Engineer: Which surface of the target, UPF0342 protein LBA1592, does this minibinder cover?

Target: MINIYDSANKLAEDLTQTDQYKALADAVKVVQEDAESAALFKKMDELQTKIMQSQQTGQPLSEEDQQAYKDLNDQVQNNKQIVSLLQTEQSLYELLNDIQKTYSKPINDLYEDLRK

Starting binder: SFTEKEKSERAGALLRQVLLIVVEVSKATGGNVSQKQAEESKRKIRKIAAFFRFDEGGLQLLLKVLSIFVLGQ

Folding the sequences together gives this model.
Amino acid sequence: MINIYDSANKLAEDLTQTDQYKALADAVKVVQEDAESAALFKKMDELQTKIMQSQQTGQPLSEEDQQAYKDLNDQVQNNKQIVSLLQTEQSLYELLNDIQKTYSKPINDLYEDLRK
Amino acid sequence: SFTEKEKSERAGALLRQVLLIVVEVSKATGGNVSQKQAEESKRKIRKIAAFFRFDEGGLQLLLKVLSIFVLGQ
């Protein structure tokens, strides 16, 4: 009998062996080990949290927070370690999207005749 | 279903991908973004938001962020 969660756990393990995962893991380590880059990532996380809270509460971002985000964007643009992290993360998400297409296909195929 | 930590991590990842789009478009255009490039960037953000199962309110906030930095609004 197939246990689907065993398959999911195996996929998770195999994912850690992909080039995309390894590249992201290396980029994360580089950011963690560089104090300037780590501080910048923390700023990104804090401001992103404020943006999400603003949307959830309906409260607009202050002009101070908007300016902080503009300044952050300039800092990110000039930090190669952070840009590399973002690029490797994008590549991993592209792989995850391809995997999603693969396991979704048999589900979508169930509906093929109904859509005729 | 996702825990609050998992939801926060997915939101962070989505916002980082929006930031990457802003950086790449700014470098490619020198800040003079055509309407065609702006619409392509919005399409990319919609695809990423759909992948993360992000709600419409979060998507509109991210599109507003793109508009501020890419379109100068």

Analyst: A largely helical surface, where target residues Met44, Ile51, Tyr69, Leu72, Leu86 and Tyr93 lie among glutamines and asparagines. All structures and effects here are computed predictions, untested by experiment.

Engineer: With the start as the baseline, can the Q17Y, L20Q, F51M design out-bind it?

Analyst: No, it is predicted to fall short. In the baseline, binder Gln17 hydrogen-bonds to the backbone of target Leu86, binder Leu20 lies against that same leucine, and binder Phe51 covers target Leu96, Asn97 and Gln100. The variant cannot be placed reliably, so its contacts are unknown.

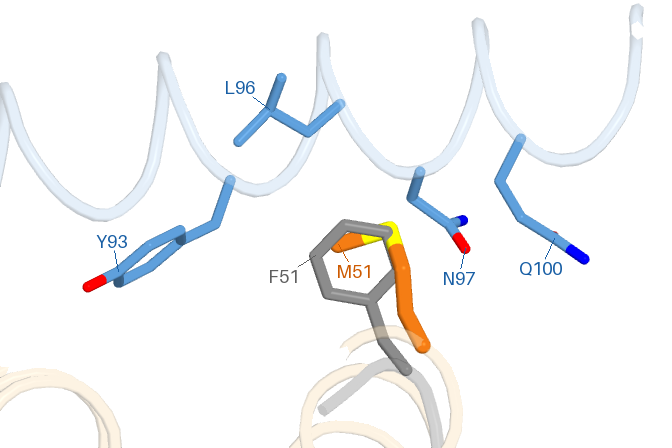
F51M is shown by target Tyr93, Leu96, Asn97 and Gln100, with the old side chain gray, the new orange and target residues blue. Dashes in these pictures mark polar contacts in a single prediction; the text goes by what most predictions agree on, which may be fewer bonds.

Engineer: Assume L15F and V22S are introduced. Is binding predicted to drop?

Analyst: No, it's predicted to rise, and this becomes the baseline. On binder helix 1, Leu15 meets target Gln48, whereas phenylalanine also reaches target Met44, Leu47, Ile51, Tyr69 and Leu72. Position 22 only grazes target Asn73 either way. The ring plausibly fills a hydrophobic hollow, though neither replacement is tested alone.

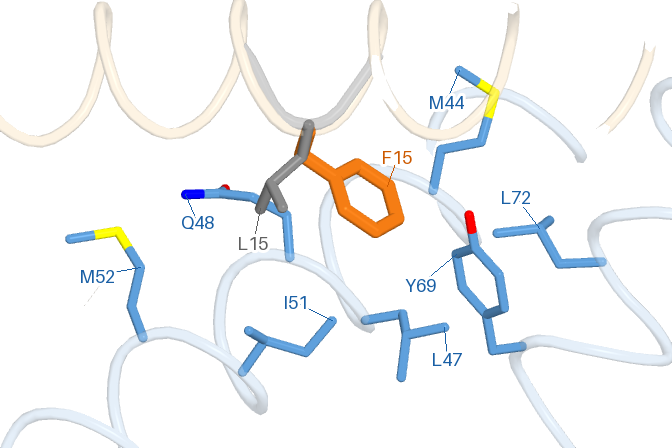
L15F is shown among target Met44, Leu47, Gln48, Ile51, Tyr69 and Leu72.

Engineer: I'm thinking about S8V, F52W and G57Q. Worth it?

Analyst: Not for binding; no change is expected. Binder Val8 remains peripheral, and Trp52 rests on target Tyr93 as phenylalanine does. Binder Gln57 adds a hydrogen bond to target Gln55, without net benefit.

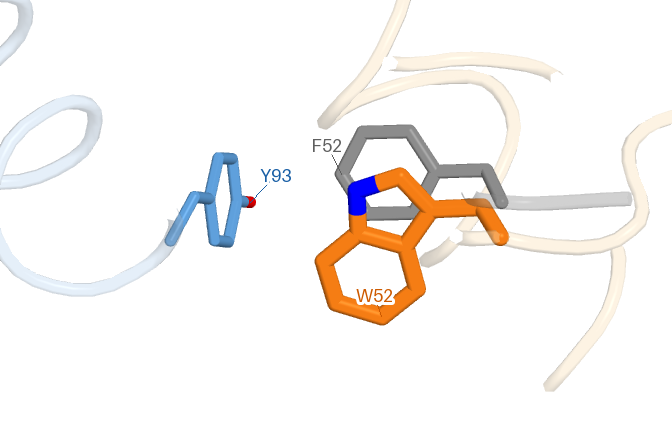
F52W is shown beside target Tyr93.

Engineer: Do F15E, L20I and S26H strengthen the binder's hold?

Analyst: No, predicted binding gets far weaker. The replacements remove binder Phe15's ring and Ser26's hydroxyl, which hydrogen-bonds to target Asn73, and no dependable pose emerges. Burying a charged glutamate among hydrophobic residues is probably costly, but the other replacements may contribute.

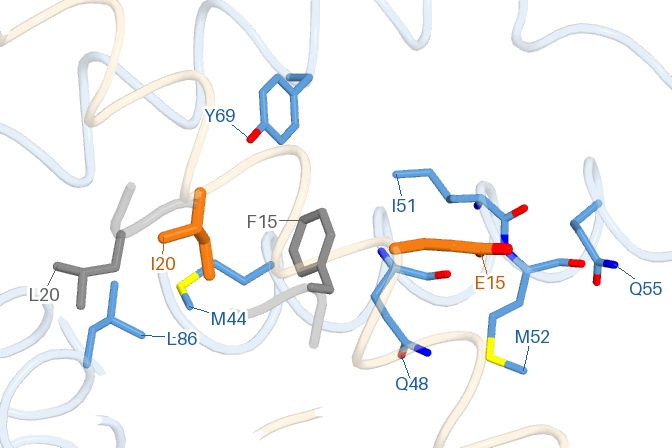
F15E and L20I are overlaid on the baseline's pose, near target Met44, Ile51, Tyr69 and Leu86.

Engineer: Does D55E make this a better or a worse binder?

Analyst: Neither; it is predicted to stay comparable. Asp55, in a binder loop, hydrogen-bonds to target Gln55, while the longer glutamate only brushes it. That bond appears dispensable.

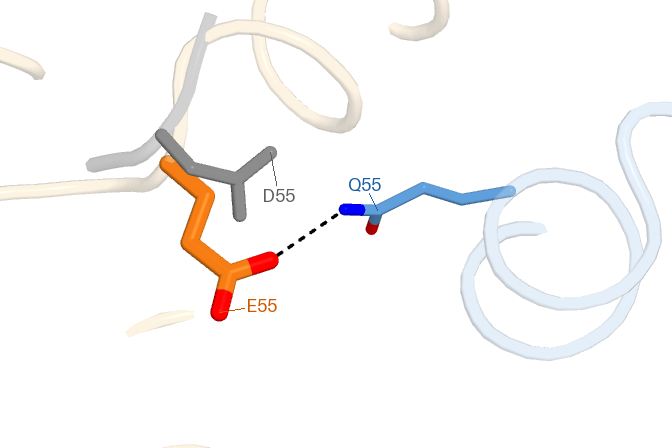
D55E is shown beside target Gln55.

Engineer: Can the F52I design out-bind the baseline?

Analyst: No, the prediction is a tie. Both side chains contact target Tyr93 from binder helix 2, suggesting that this contact needs no aromatic ring.

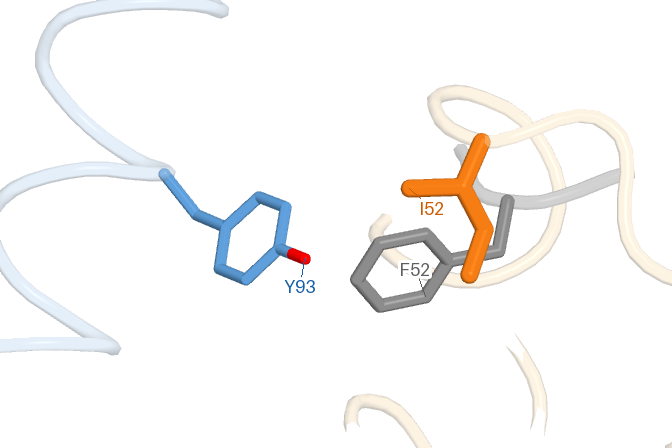
F52I is shown beside target Tyr93.

Engineer: Suppose G58V goes in. Is binding expected to drop?

Analyst: No, it's expected to rise, so Val58 joins the baseline. Glycine on binder helix 3 hardly reaches target Gln55, whereas valine sits against it. The added nonpolar surface probably helps, despite lost contacts at binder Ile68 and Phe69.

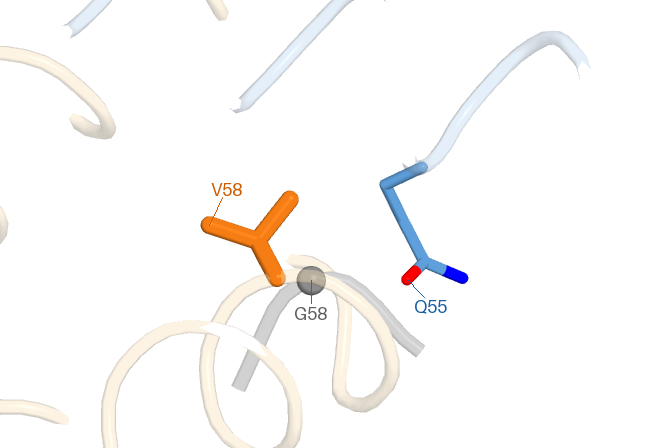
G58V is shown beside target Gln55.

Engineer: Are L19F and V23I worth making?

Analyst: Probably not; binding is predicted to fall. Binder Phe19 keeps leucine's contacts with target Met44, Tyr69 and Leu72 and adds Asn73. However, binder positions 22, 23 and 26 lose their hydrogen bonds to that asparagine. The extra bulk may disturb how helix 1 sits.

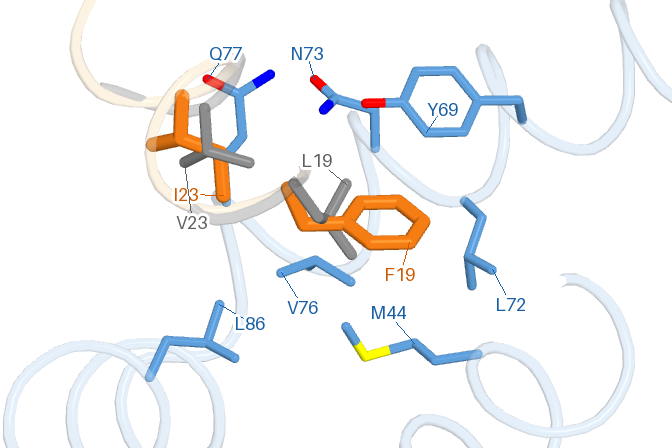
L19F and V23I are shown with target Met44, Tyr69, Leu72, Asn73, Val76 and Gln77.

Engineer: Does F69I tighten the hold on the target?

Analyst: No, modelled binding stays roughly where it is. Binder Phe69 touches target Lys70, and isoleucine also meets target Tyr69 and Asn73. Having more neighbors brings no evident advantage here.

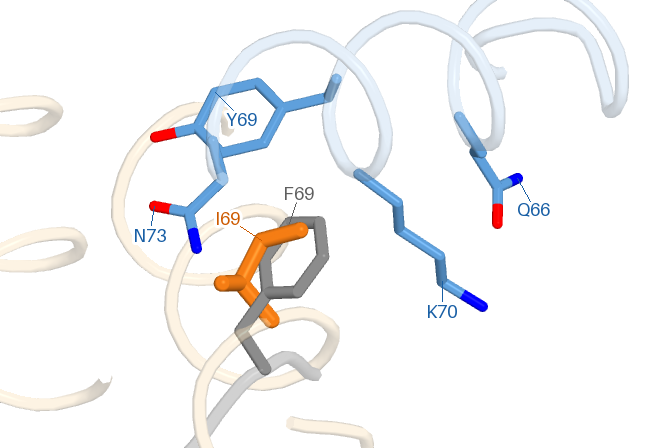
F69I is shown with target Gln66, Tyr69, Lys70 and Asn73.

Engineer: Is the binder better or worse with F54V?

Analyst: Better, by prediction, and the baseline takes it. Neither side chain at this loop position touches the target consistently. Elsewhere, binder Ser8 gains a backbone hydrogen bond to target Gln48 and binder Ile48 meets target Tyr93, while other contacts disappear. The contacts offer no clear explanation.

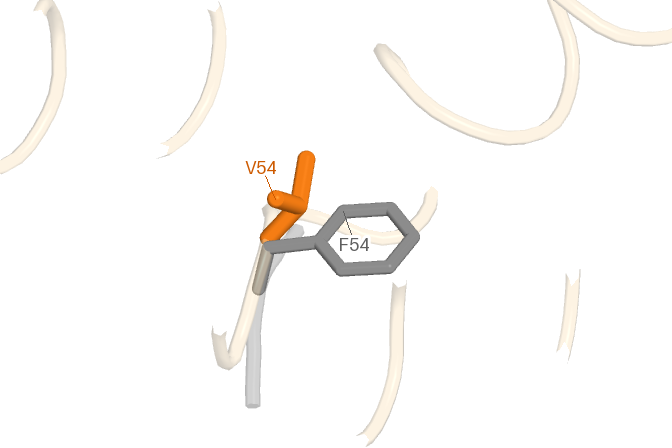
F54V is shown with no target residue close enough to draw.

Engineer: Can a design with F15W, F51T and G57H beat the baseline?

Analyst: No, its computed binding falls short. Binder Trp15 hydrogen-bonds to the backbone of target Met44 but loses Leu72. Binder Thr51 hydrogen-bonds to target Asn97 but gives up Tyr93, Leu96 and Gln100, and binder His57 finds no lasting partner. The new bonds seemingly cannot repay the lost packing.

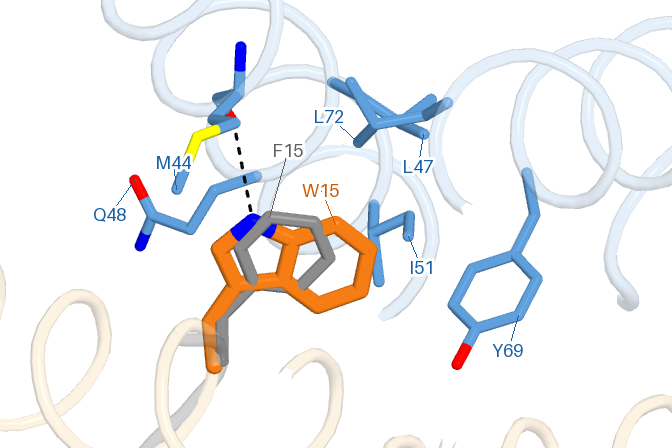
F15W is shown among target Met44, Leu47, Gln48, Ile51, Tyr69 and Leu72.

Engineer: Assume D55E is made on the current baseline. Does predicted binding drop?

Analyst: No, it's predicted to stay level. The loop again gives up its hydrogen bond to target Gln55 at no apparent cost.

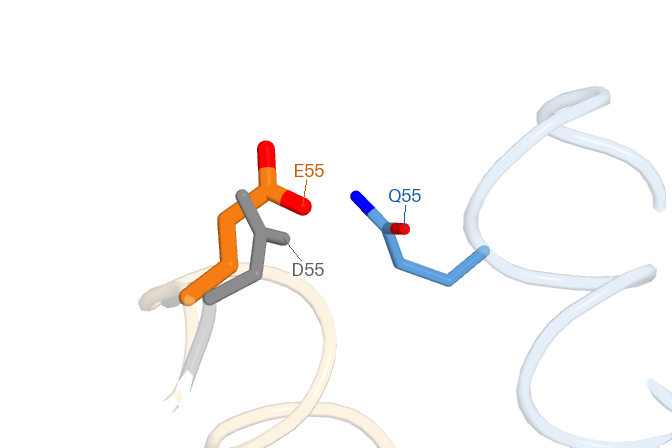
D55E is shown next to target Gln55.

Engineer: What about S26K, D55E and F69I together? Worth it?

Analyst: Probably, yes. A gain is predicted, and all three enter the baseline. Binder Ser26 only skims the target, whereas lysine hydrogen-bonds to target Asn73 and forms a salt bridge with Asp74. Binder Glu55 loses the bond to target Gln55, and binder Ile69 trades target Gln66 and Lys70 for Asn73. D55E and F69I each tie alone, which points toward S26K, though the combination may matter.

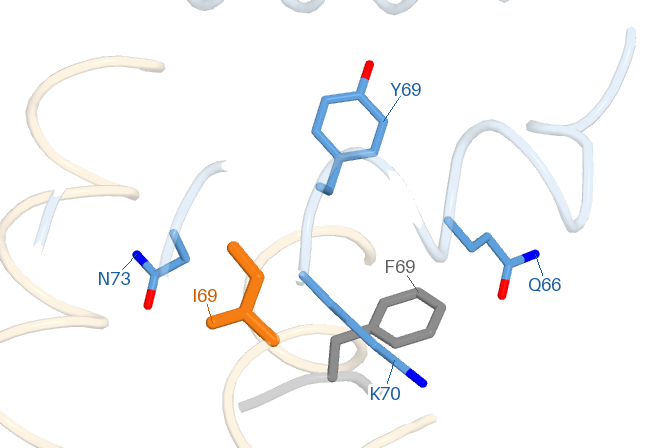
F69I is shown near target Gln66, Tyr69, Lys70 and Asn73.

Engineer: Does K26Q strengthen binding?

Analyst: No, predicted binding stays about the same. Glutamine loses both the hydrogen bond and the salt bridge, merely brushing target Asn73 and Gln77. The charge pair is therefore unlikely to explain the previous gain by itself.

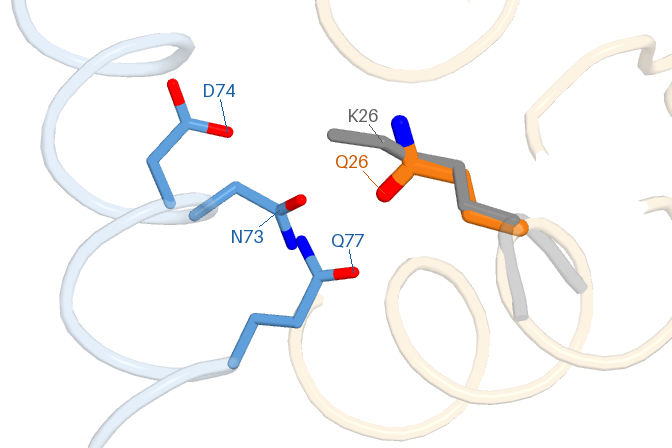
K26Q is shown with target Asn73, Asp74 and Gln77.

Engineer: Do G12T, L20F and I68Y give a better or a worse binder?

Analyst: Neither; it is modelled as comparable. Binder Thr12 rests on target Gln48, which glycine scarcely reaches. Binder Phe20 covers target Leu86, Gln87 and Gln90 just as leucine does, and binder Tyr68 keeps target Gln66 but loses Lys70. Gains and losses may cancel.

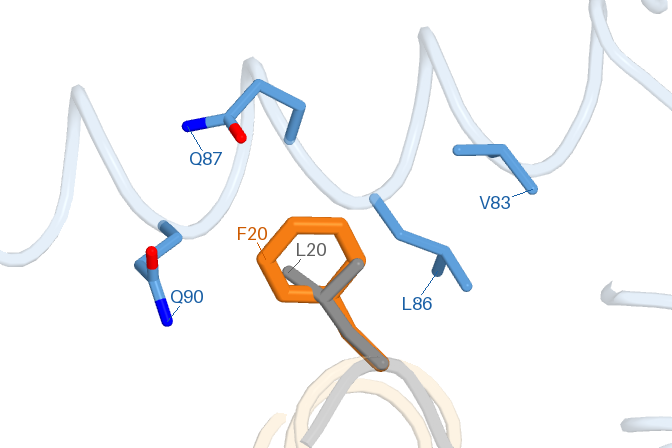
L20F is shown with target Val83, Leu86, Gln87 and Gln90.

Engineer: Can the Q17Y, V65L design out-bind the baseline?

Analyst: No, it is expected to fall short. Binder Leu65 adds target Ile51 and Leu61 to valine's contact with target Tyr69. Binder Tyr17 stays against target Gln90 but lacks glutamine's hydrogen bond to the backbone of target Leu86. That loss may matter, although binder Ile48 and Phe51 also leave target Tyr93, and neither replacement is isolated.

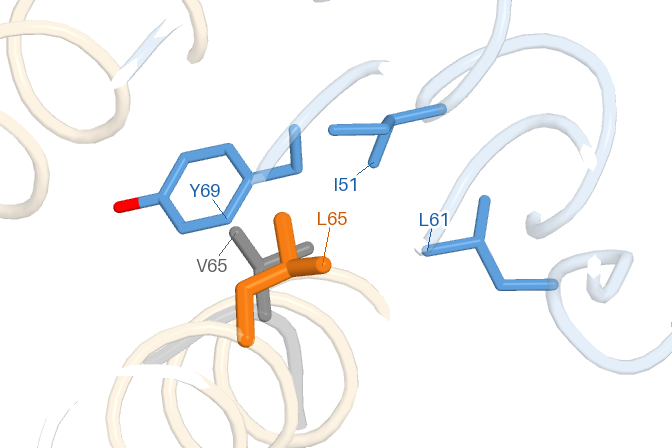
V65L is shown with target Ile51, Leu61 and Tyr69.

Engineer: Which design ranks best overall?

Analyst: The one carrying L15F, V22S, S26K, F54V, D55E, G58V and F69I. It has a confidently modelled interface and is predicted to bind far better than the start.

Its sequence: SFTEKEKSERAGALFRQVLLISVEVKKATGGNVSQKQAEESKRKIRKIAAFFRVEEGVLQLLLKVLSIIVLGQ

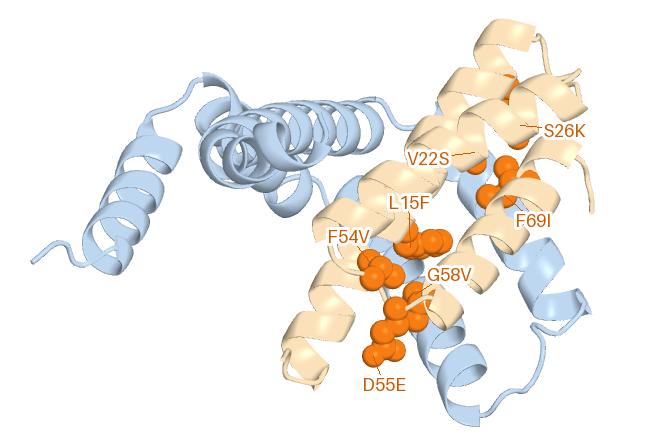
The whole complex is shown with the target pale blue, the binder pale orange and side chains differing from the start as orange spheres.

Engineer: What does this target want from a binder?

Analyst: The predictions favor hydrophobic side chains of fitting size. On binder helix 1, that means Phe15 and Leu19 against target Met44 and Leu72, and leucine or phenylalanine at position 20. Alongside them, binder Gln17 bonds to the target backbone, and binder Arg16, never varied, pairs with target Glu89. They also favor binder Phe51 over target Tyr93 and Leu96, binder Val58 against target Met52 and Gln55, and, for unclear reasons, binder Val54.

Binder positions 52, 55 and 69 tolerate the similar side chains tried, and 26 accepts lysine or glutamine. The predictions disfavor designs with glutamate or tryptophan at 15, tyrosine at 17, extra bulk at 19 and 23, or no ring at 51, though each of those warnings rests on combined replacements.